# Changing an antibody against an OTU domain-containing protein

The target is an OTU domain-containing protein from Endopterygota.

Target sequence: MKREVLKIQGLLVPHHVVPIKGDGSCLFRALSFLIFNSQKQAPLVRRQIVQLVASDWHSFGILSHDANGDNYRSSADYLEEMSQPYCYGGYCELKAAARIYNYRFEVFRSGELYADAGNHGRAVRRLRFTRDLSCGHFDAYVPA

Starting antibody Fv, numbered sequentially along each chain: VH: QVQLVESGPGRVKPSQTLSLTCTVSGDSISSGDYAWNWIRQPAGKELEWIGRIYSSGSTNYNPSLKSRVTISVDRSKNEFSLTLNSVTAADTAVYFCGRSGKFGIFEYWGQGTLVTVSS VL: AIQMTQSPSTLSASVGDRVTITCRASQDIIKWVAWYQQKPGKAPKLLIYDSSFLRSGVPTRFSGSGSGTEFTLTISSLQPDDFASYYCQQYISQATFGRGTKVEIK

Folding the sequences together gives this model.
Amino acid sequence: MKREVLKIQGLLVPHHVVPIKGDGSCLFRALSFLIFNSQKQAPLVRRQIVQLVASDWHSFGILSHDANGDNYRSSADYLEEMSQPYCYGGYCELKAAARIYNYRFEVFRSGELYADAGNHGRAVRRLRFTRDLSCGHFDAYVPA
Amino acid sequence: QVQLVESGPGRVKPSQTLSLTCTVSGDSISSGDYAWNWIRQPAGKELEWIGRIYSSGSTNYNPSLKSRVTISVDRSKNEFSLTLNSVTAADTAVYFCGRSGKFGIFEYWGQGTLVTVSS
Amino acid sequence: AIQMTQSPSTLSASVGDRVTITCRASQDIIKWVAWYQQKPGKAPKLLIYDSSFLRSGVPTRFSGSGSGTEFTLTISSLQPDDFASYYCQQYISQATFGRGTKVEIK
């Protein structure tokens, strides 16, 4: 099992990488694993996230991005497209997940905290983000 | 290594149409992984994103220019083009073509071409 | 559209100086800021993306930081090649640029 070191509050803390299949569902599979200890709930996780984002469009719309990287123009367009399993999720969907499931999600890139969502004091779940200038990929971390 | 080169007339009369072409080498614009952008810079002023086109033909334009702008792609020539209608002196600028990934970060730029709008 | 307010507009410095340039977004853009260097008559050159990630081939004296609405570009020890204009750019939505900071010889 691949092992990486994360910088957490100034300390180097080892974690195991839980590899996730690199397709449009990778964020939702990583979240499913971190929330339910199984990737099989990825479709449920997607549906719940997408419904929240669409229902609170004022809060989430600017964070939303389509396959081209453009913001979605309406909650209806978002709901229609992001419900499909081939659509990649990003920070918008991570932020929604933190609200739905009451976790704090911490995203690490190259071993350093890159982004986070959710209140301090909640149970922490950690994601691995690998990004080039073209696209990004999510895996899960578990403590080593 | 990808390279972009702008071409077109250096001078355009007011009310006419500005047309520029960007020739892409070292990569295919048909790959679908990138967006192909036009950005301009008037002398001594800030950079302004004009718009972009994907290999699919989908476009996204700066709202301030949208009524006058068309961006198109010629896959057989590995080129993409800018058309800007009804130009004025305010459209005088150096015009750059650029490649971006899924997000609007411009990793590769052409050398730029000066277009002067004058009678 | 998201406005990027860049300061200072002009900065006079000497070789060896530590230079800091600030960019403020009109709303929260997380970490989605890029920094470019532009020399007269040349195209902009990408230095930093995602607030703090250095593009391959860019000297390590360049660094970036910030999140939310406030971002900085720092040159730890200014070199002759660094006298240029610098621009920030957000990409949470349609690209907008700061007005630039000209770094010139003191």
């Amino acid at each position: 099992m691949k092992r990486e070191v994360l910088k957490i509050q100034g300390l180097l803390v080892p974690h195991h990488v839980v590899p996730i299949k690199g397709d449009g569902s990778c964020l939702f599979r990583a979240l499913s694993f971190l929330i339910f200890n199984s990737q099989k709930q990825a479709p449920l996780v997607r549906r719940q996230i997408v419904q929240l984002v669409a229902s609170d469009w004022h809060s989430f719309g600017i964070l939303s991005h389509d396959a081209n990287g453009d913001n979605y123009r309406s909650s209806a367009d978002y709901l229609e497209e992001m419900s499909q399993p081939y659509c990649y999720g990003g920070y918008c969907e991570l932020k929604a997940a933190a609200r739905i499931y009451n976790y704090r999600f911490e995203v690490f890139r190259s071993g350093e905290l890159y982004a986070d969502a959710g209140n301090h004091g909640r149970a922490v779940r950690r994601l691995r983000f690998t990004r080039d200038l073209s696209c990004g990929h999510f895996d899960a971390y578990v403590p080593a | 290594q990808v390279q972009l080169v702008e071409s077109g007339p250096g001078r355009v009369k007011p009310s006419q149409t500005l047309s520029l072409t960007c020739t892409v080498s070292g990569d295919s614009i048909s790959s679908g992984d990138y967006a192909w952008n036009w950005i301009r810079q008037p002398a001594g002023k800030e950079l302004e994103w004009i718009g972009r086109i994907y290999s699919s033909g989908s476009t996204n334009y700066n709202p301030s220019l949208k009524s006058r702008v068309t961006i198109s792609v010629d896959r057989s020539k590995n080129e993409f083009s800018l058309t800007l209608n009804s130009v004025t002196a305010a459209d005088t600028a150096v015009y750059f073509c650029g490649r971006s990934g899924k997000f609007g970060i411009f990793e590769y730029w052409g050398q730029g071409t000066l277009v002067t709008v004058s009678s | 559209a998201i406005q990027m307010t860049q300061s200072p507009s002009t900065l006079s410095a000497s070789v060896g100086d530590r230079v800091t340039i600030t960019c403020r977004a009109s709303q929260d853009i997380i970490k989605w800021v890029a920094w470019y260097q532009q020399k007269p008559g040349k195209a902009p050159k990408l230095l930093i993306y995602d607030s703090s990630f250095l593009r391959s081939g860019v000297p390590t004296r360049f660094s970036g930081s910030g999140s939310g609405t406030e971002f900085t570009l720092t040159i730890s020890s200014l070199q002759p090649d660094d006298f240029a204009s610098y621009y920030c750019q957000q990409y949470i939505s349609q690209a907008t640029f700061g007005r630039g900071t000209k770094v010139e010889i003191k």

All structures and binding outcomes here are computed predictions, not measurements.

## 1. Heavy-chain R52Y + light-chain Y49L

These changes leave predicted engagement comparable to the reference, our starting design, which stays in place. In CDR-H2, Tyr52 trades arginine's salt bridge with target Asp70 for a hydrogen bond and packing. Light-chain framework position 49 goes from grazing target Arg109 to grazing Leu133. New hydrogen bonds elsewhere may offset lost packing on target Arg109 and Tyr114.

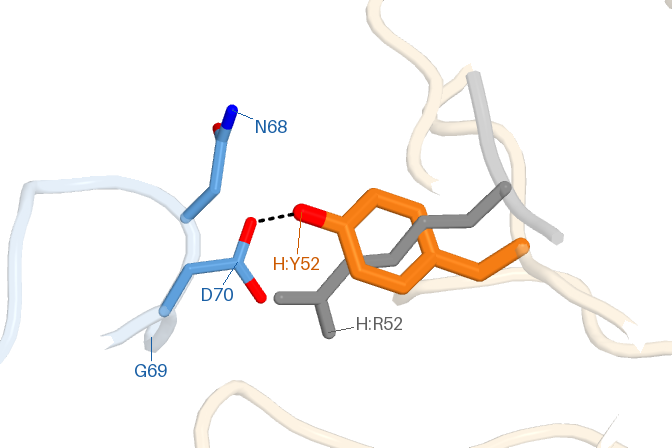
Heavy-chain R52Y near target Asn68, Gly69 and Asp70, with the old side chain gray, the new one orange and the target's residues blue. Dashes in these pictures mark polar contacts in a single prediction; a bond that most other predictions lack is treated as absent in the text.

## 2. Heavy-chain K102H + I105F

Predicted engagement wanes sharply with this mutant. In the reference's CDR-H3, Lys102 rests against target Ser134, while Ile105 has no lasting contact. The bulky rings may disturb the loop, but the mutant has no reliable placement to inspect.

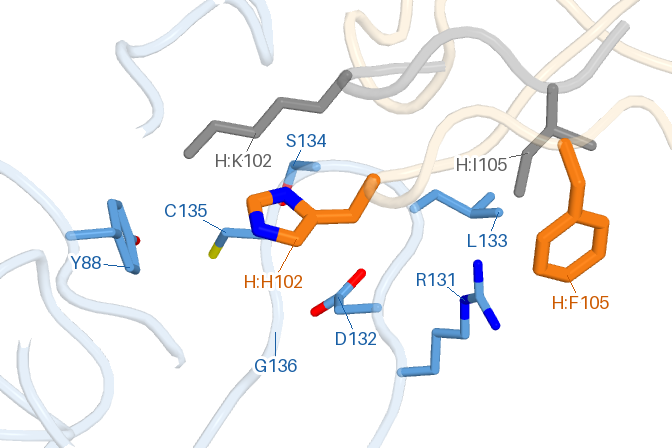
Heavy-chain K102H + I105F near target Tyr88 and the stretch from Arg131 to Gly136.

## 3. Heavy-chain R52H + Y54H, light-chain Y49G + S93N

By the model's reckoning, this mutant binds more weakly than the reference. Heavy-chain His52 offers target Asp70 a hydrogen bond instead of a salt bridge, and His54, like the tyrosine, packs and hydrogen-bonds at target Asn68. Light-chain Gly49 loses a faint touch on target Arg109, while Asn93 settles against Ile62. The first mutant tolerated losing the same salt bridge, so that alone is an unlikely explanation.

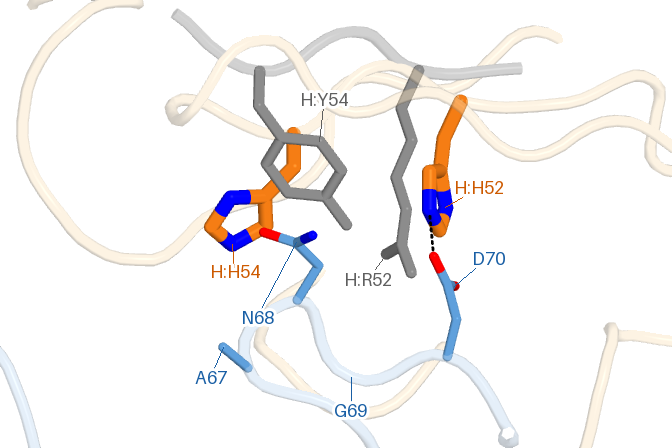
Heavy-chain Y54H + R52H beside target Ala67, Asn68, Gly69 and Asp70.

## 4. Heavy-chain Y34D + R52L + G101F, light-chain S93T

With these changes, predicted affinity falls steeply, and no trustworthy complex emerges. Heavy-chain Leu52 cannot pair with target Asp70 as arginine does. Heavy-chain Tyr34 and Gly101 have no stable target contacts in the reference, but may help shape their loops. Light-chain Ser93 only brushes target Ile62 and Asn71. The cause remains open.

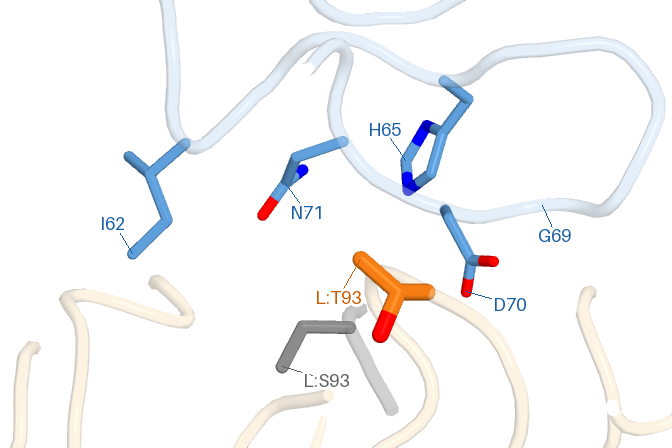
Light-chain S93T near target Ile62, His65, Gly69, Asp70 and Asn71.

## 5. Heavy-chain R52K + light-chain K31R

Following this pair of changes, the target is expected to be bound better, and the mutant becomes the reference. Heavy-chain Lys52 preserves the salt bridge to target Asp70. In CDR-L1, Arg31 still packs on target Tyr114 and adds a hydrogen bond to its backbone. Arginine's longer reach plausibly helps, though either change could be responsible.

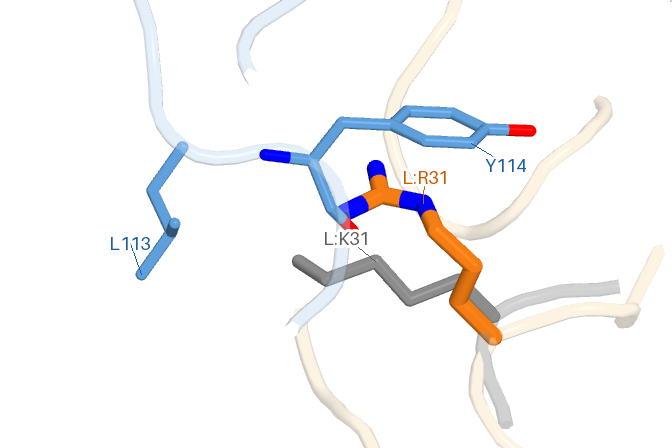
Light-chain K31R beside target Leu113 and Tyr114.

## 6. Heavy-chain K102E + light-chain D50N

Here, predicted engagement is greatly reduced relative to the reference, with no dependable pose. Heavy-chain Glu102 reverses the charge of a lysine lying against target Ala67, Asn68 and Ser134. In CDR-L2, Asn50 neutralizes an aspartate that forms a salt bridge with target Arg109 and hydrogen-bonds to Tyr114. Either charge change could be costly.

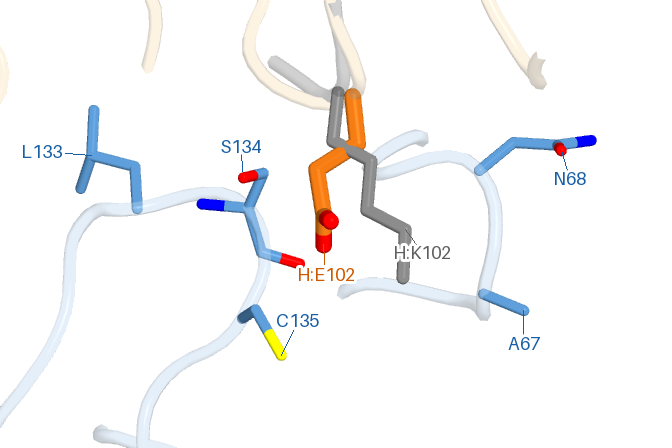
Heavy-chain K102E, laid onto the earlier design's pose, near target Ala67, Asn68, Leu133, Ser134 and Cys135.

## 7. Light-chain F53Y + I92L

Modelled engagement intensifies with this mutant, which becomes the reference. Tyr53 covers target Arg109 and Tyr114 as phenylalanine did. In CDR-L3, Leu92 keeps isoleucine's packing on target Leu63 and its backbone hydrogen bonds to His65 and Asn71. Light-chain Tyr49 gains packing on target Leu133 while CDR-H3 loses some, so the contacts don't clearly explain the gain.

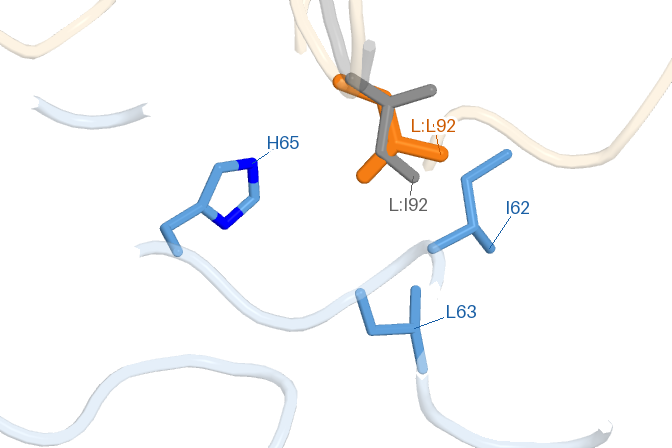
Light-chain I92L beside target Ile62, Leu63 and His65.

## 8. Heavy-chain A35G + K52R, light-chain L92F + S93Y

The model rates this mutant a much weaker binder than the reference. Heavy-chain position 35 stays off the target, and Arg52 retains the salt bridge to target Asp70. Light-chain Phe92 still meets target Leu63, but both it and Tyr93 lose their hydrogen bonds to Asn71, and position 93 leaves Ile62. The aromatic pair may be too bulky here.

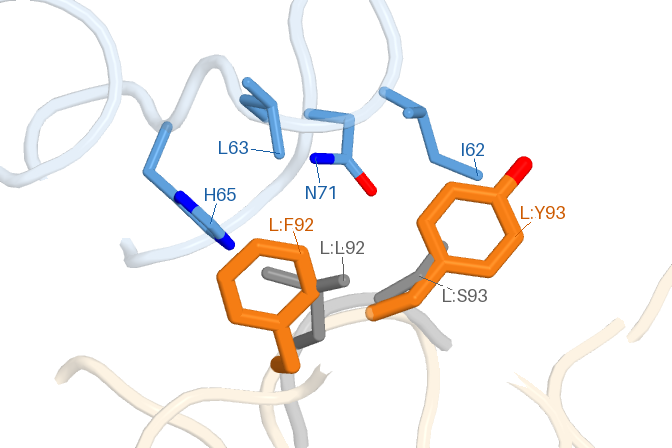
Light-chain L92F + S93Y near target Ile62, Leu63, His65 and Asn71.

## 9. Light-chain I30P + D50T

Computed affinity drops a long way with these changes. Pro30 packs on target Tyr91, as isoleucine did. Thr50 stays against target Tyr114 but gives up the hydrogen bond to it, along with aspartate's salt bridges to Arg109 and Arg131. Leaving those arginines without that acidic partner is the likeliest cost.

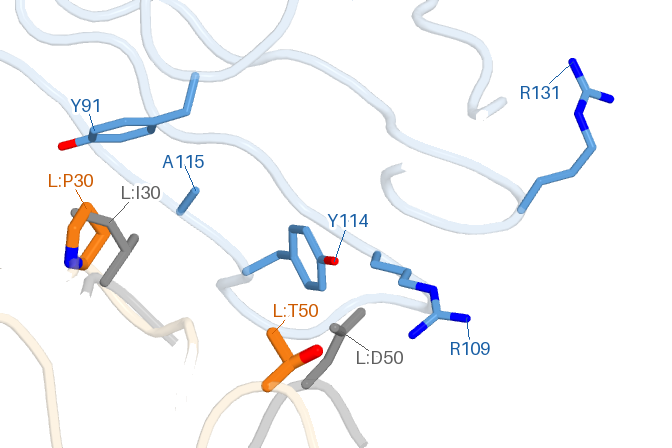
Light-chain D50T + I30P among target Tyr91, Arg109, Tyr114, Ala115 and Arg131.

## 10. Heavy-chain Y54K + light-chain I30T

After these changes, the target should be bound less well than by the reference, according to the prediction. Heavy-chain Lys54 still packs on target Asn68 and hydrogen-bonds there instead of to Asp70. Light-chain Thr30 remains on target Tyr91, but a smaller, polar side chain may suit that ring less than isoleucine.

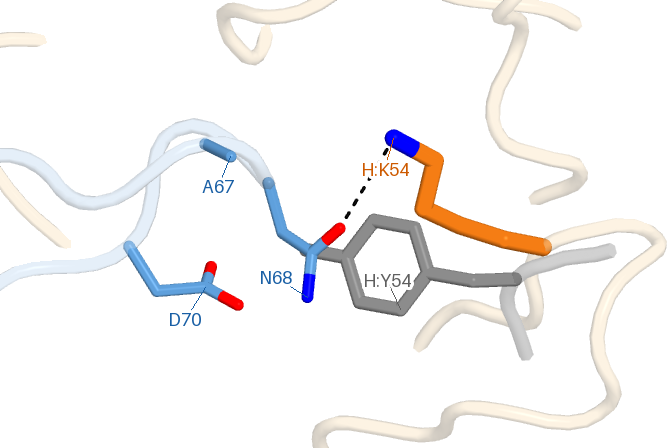
Heavy-chain Y54K beside target Ala67, Asn68 and Asp70.

## 11. Light-chain R31K + L92I

Restoring these starting residues leaves predicted engagement far below the reference. Lys31 loses the backbone hydrogen bond to target Tyr114 and now hardly reaches it. Ile92 keeps leucine's contacts and adds packing on target Ile62. The visible loss is at position 31, although isoleucine's different branching could also matter.

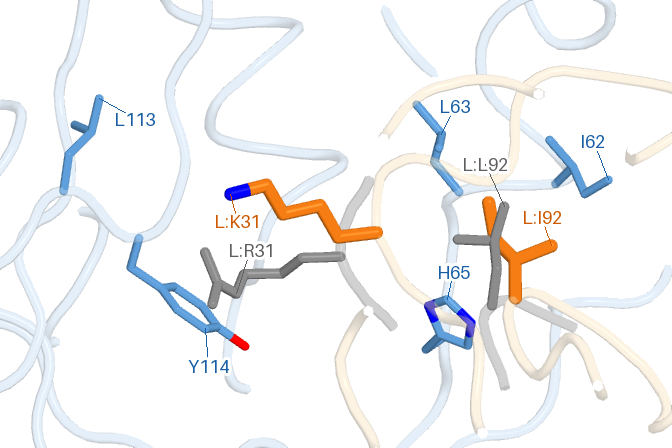
Light-chain L92I + R31K near target Ile62, Leu63, His65, Leu113 and Tyr114.

## 12. Light-chain Y49W + D50P

Engagement fades markedly in the prediction for this mutant. Trp49 takes over tyrosine's packing on target Leu133. Pro50 touches target Tyr114 but cannot hydrogen-bond to it or pair with Arg109 and Arg131, and light-chain Arg31 loses its packing on Tyr114. Again, the missing aspartate is the main suspect.

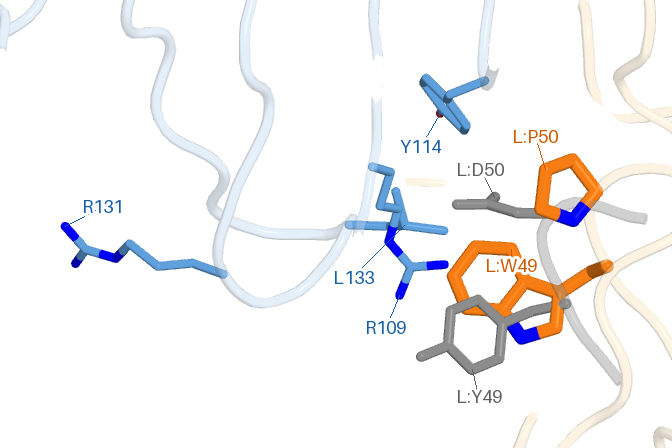
Light-chain D50P + Y49W among target Arg109, Tyr114, Arg131 and Leu133.

## 13. Light-chain R31D + Y49F

As modelled, this mutant is a far weaker binder than the reference. Phe49 still packs on target Leu133. Asp31 touches target Tyr114 without arginine's hydrogen bond to its backbone, and light-chain Asp50 and Tyr53 also lose contacts with that residue. A short, acidic side chain may unsettle this whole patch.

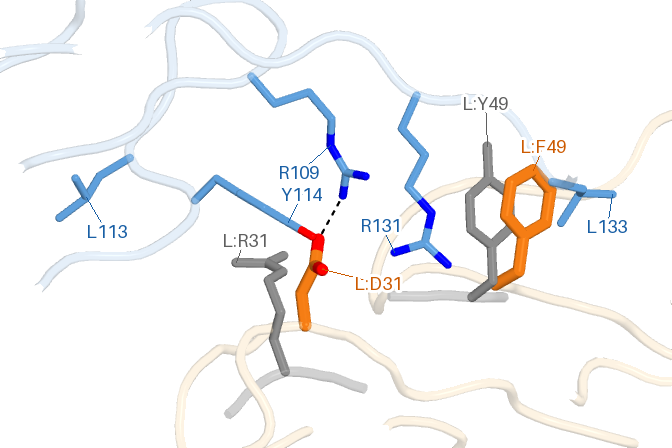
Light-chain R31D + Y49F near target Arg109, Leu113, Tyr114, Arg131 and Leu133.

## 14. Heavy-chain Y54R + F103V, light-chain I30V + W32L

These changes lower predicted affinity relative to the reference. Heavy-chain Arg54 gains a salt bridge to target Asp70 and a hydrogen bond to the Asn68 backbone, but Val103 keeps only Leu133, losing Arg131 and Ser134. Light-chain Val30 stays on target Tyr91, while Leu32 loses tryptophan's contact with it. Reduced packing may outweigh the new polar bonds.

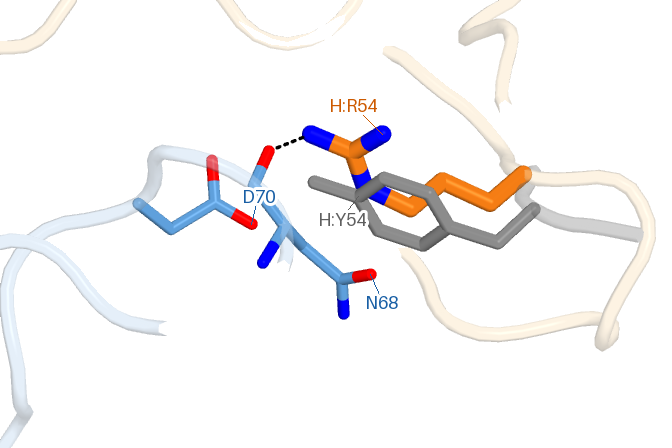
Heavy-chain Y54R beside target Asn68 and Asp70.

## 15. Heavy-chain F103Y, light-chain I30F + D50L + Y53R

Following these changes, the target is predicted to be bound much worse than by the reference. Heavy-chain Tyr103 adds a hydrogen bond to the target Leu133 backbone, and light-chain Phe30 spreads from target Tyr91 onto Tyr114 and Ala115. However, light-chain Leu50 abandons the salt bridges, and Arg53 replaces ring packing with a positive charge beside target Arg109. Attraction there probably turns into repulsion.

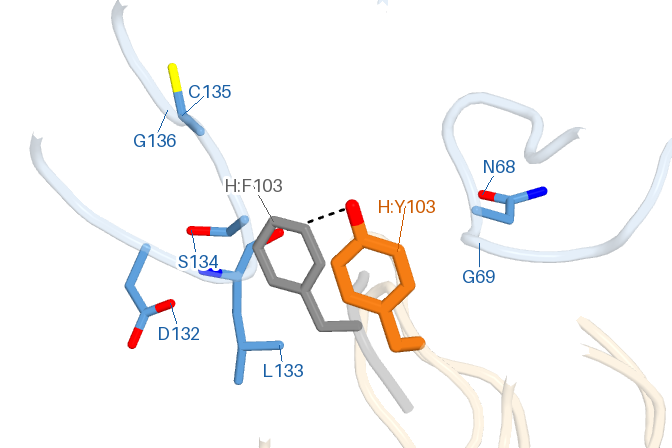
Heavy-chain F103Y near target Asn68, Gly69 and the stretch from Asp132 to Gly136.

## 16. Heavy-chain K52R + F103P

The modelled effect of this pair is a large drop in engagement. Arg52 maintains the salt bridge to target Asp70. Pro103 keeps target Ser134 but exchanges Arg131 and Leu133 for Asn68 and Gly69. Proline removes an aromatic surface and constrains the backbone, which may distort CDR-H3, though the return to arginine could contribute.

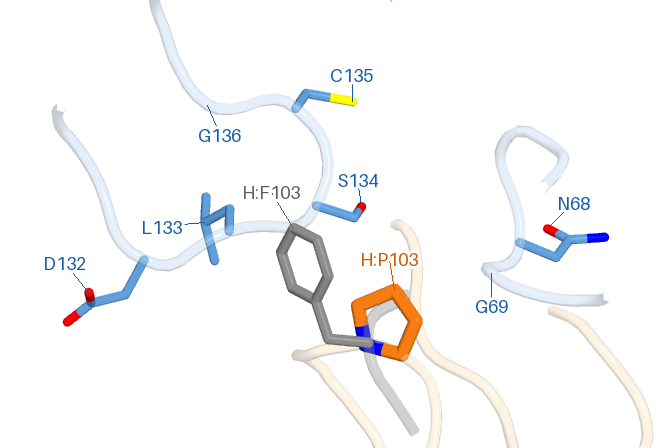
Heavy-chain F103P near target Asn68, Gly69 and the stretch from Asp132 to Gly136.

## 17. Heavy-chain D33K + Y54L + N60R, light-chain W32Y

Predicted engagement strengthens with this mutant, making it the reference. Heavy-chain Arg60 replaces asparagine's hydrogen bond to target Asp70 with one to the Asn71 backbone, and packs on Asp70 and Arg73 despite the latter's like charge. Heavy-chain Leu54 keeps the packing on target Asn68 but drops the hydrogen bond to Asp70, and position 33 stays off the target.

Light-chain Tyr32 packs on target His65 instead of Tyr91, while light-chain Arg31 loses its hydrogen bond to the Tyr114 backbone. A closer fit around the target's His65–Arg73 loop may explain the gain, but no single change can take the credit.

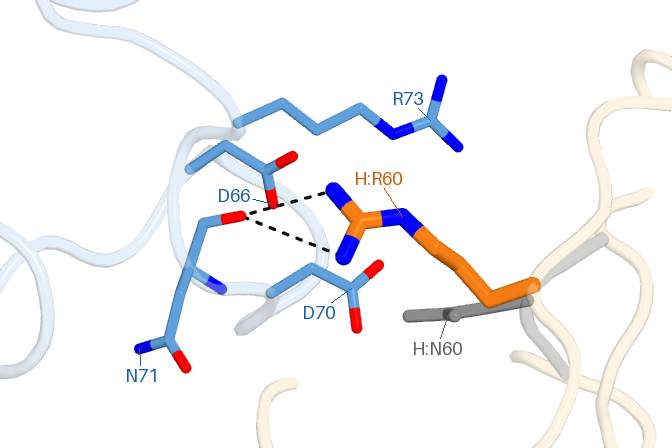
Heavy-chain N60R among target Asp66, Asp70, Asn71 and Arg73.

## The final design

Mutant 17 is the best overall, with a confidently modelled interface and far better predicted binding than the start. It carries heavy-chain D33K + R52K + Y54L + N60R and light-chain K31R + W32Y + F53Y + I92L.

Final sequence: VH: QVQLVESGPGRVKPSQTLSLTCTVSGDSISSGKYAWNWIRQPAGKELEWIGKILSSGSTRYNPSLKSRVTISVDRSKNEFSLTLNSVTAADTAVYFCGRSGKFGIFEYWGQGTLVTVSS VL: AIQMTQSPSTLSASVGDRVTITCRASQDIIRYVAWYQQKPGKAPKLLIYDSSYLRSGVPTRFSGSGSGTEFTLTISSLQPDDFASYYCQQYLSQATFGRGTKVEIK

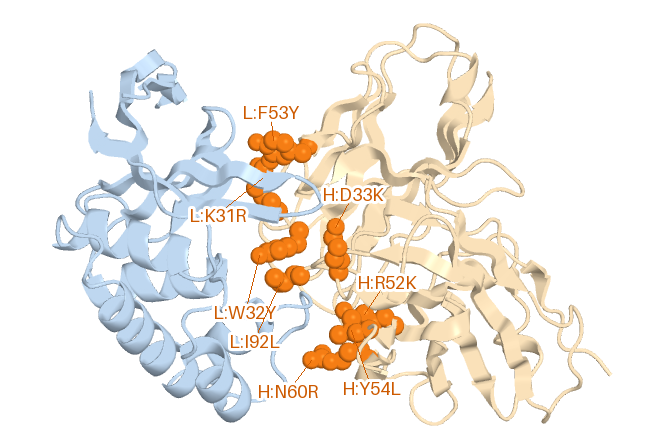
The whole final complex, with the target pale blue, the binder pale orange and side chains that differ from the start as orange spheres.

## What this target wants

Changes always came in groups, so these preferences are inferences.

At target Arg109, Arg131 and Tyr114, the predictions favor light-chain Asp50 for charge pairing, with Tyr53 and Arg31 packing alongside. Every mutant that replaces Asp50 fares far worse.

Along the target's His65–Arg73 loop, they favor heavy-chain Lys52 opposite Asp70, the long Arg60 reaching Asn71, and Leu54 against Asn68. Heavy-chain Lys102 lies on the same loop, while heavy-chain Phe103 and light-chain Tyr32 bring aromatic rings to His65.

Elsewhere, they favor light-chain Ile30 on target Tyr91, Tyr49 on Leu133, and Leu92 on Ile62 and Leu63, with the small Ser93 hydrogen-bonding to Asn71.

The predictions argue against an acid at light-chain 31, a positive charge at light-chain 53, paired aromatics at light-chain 92 and 93, and replacing heavy-chain Lys102 or Phe103.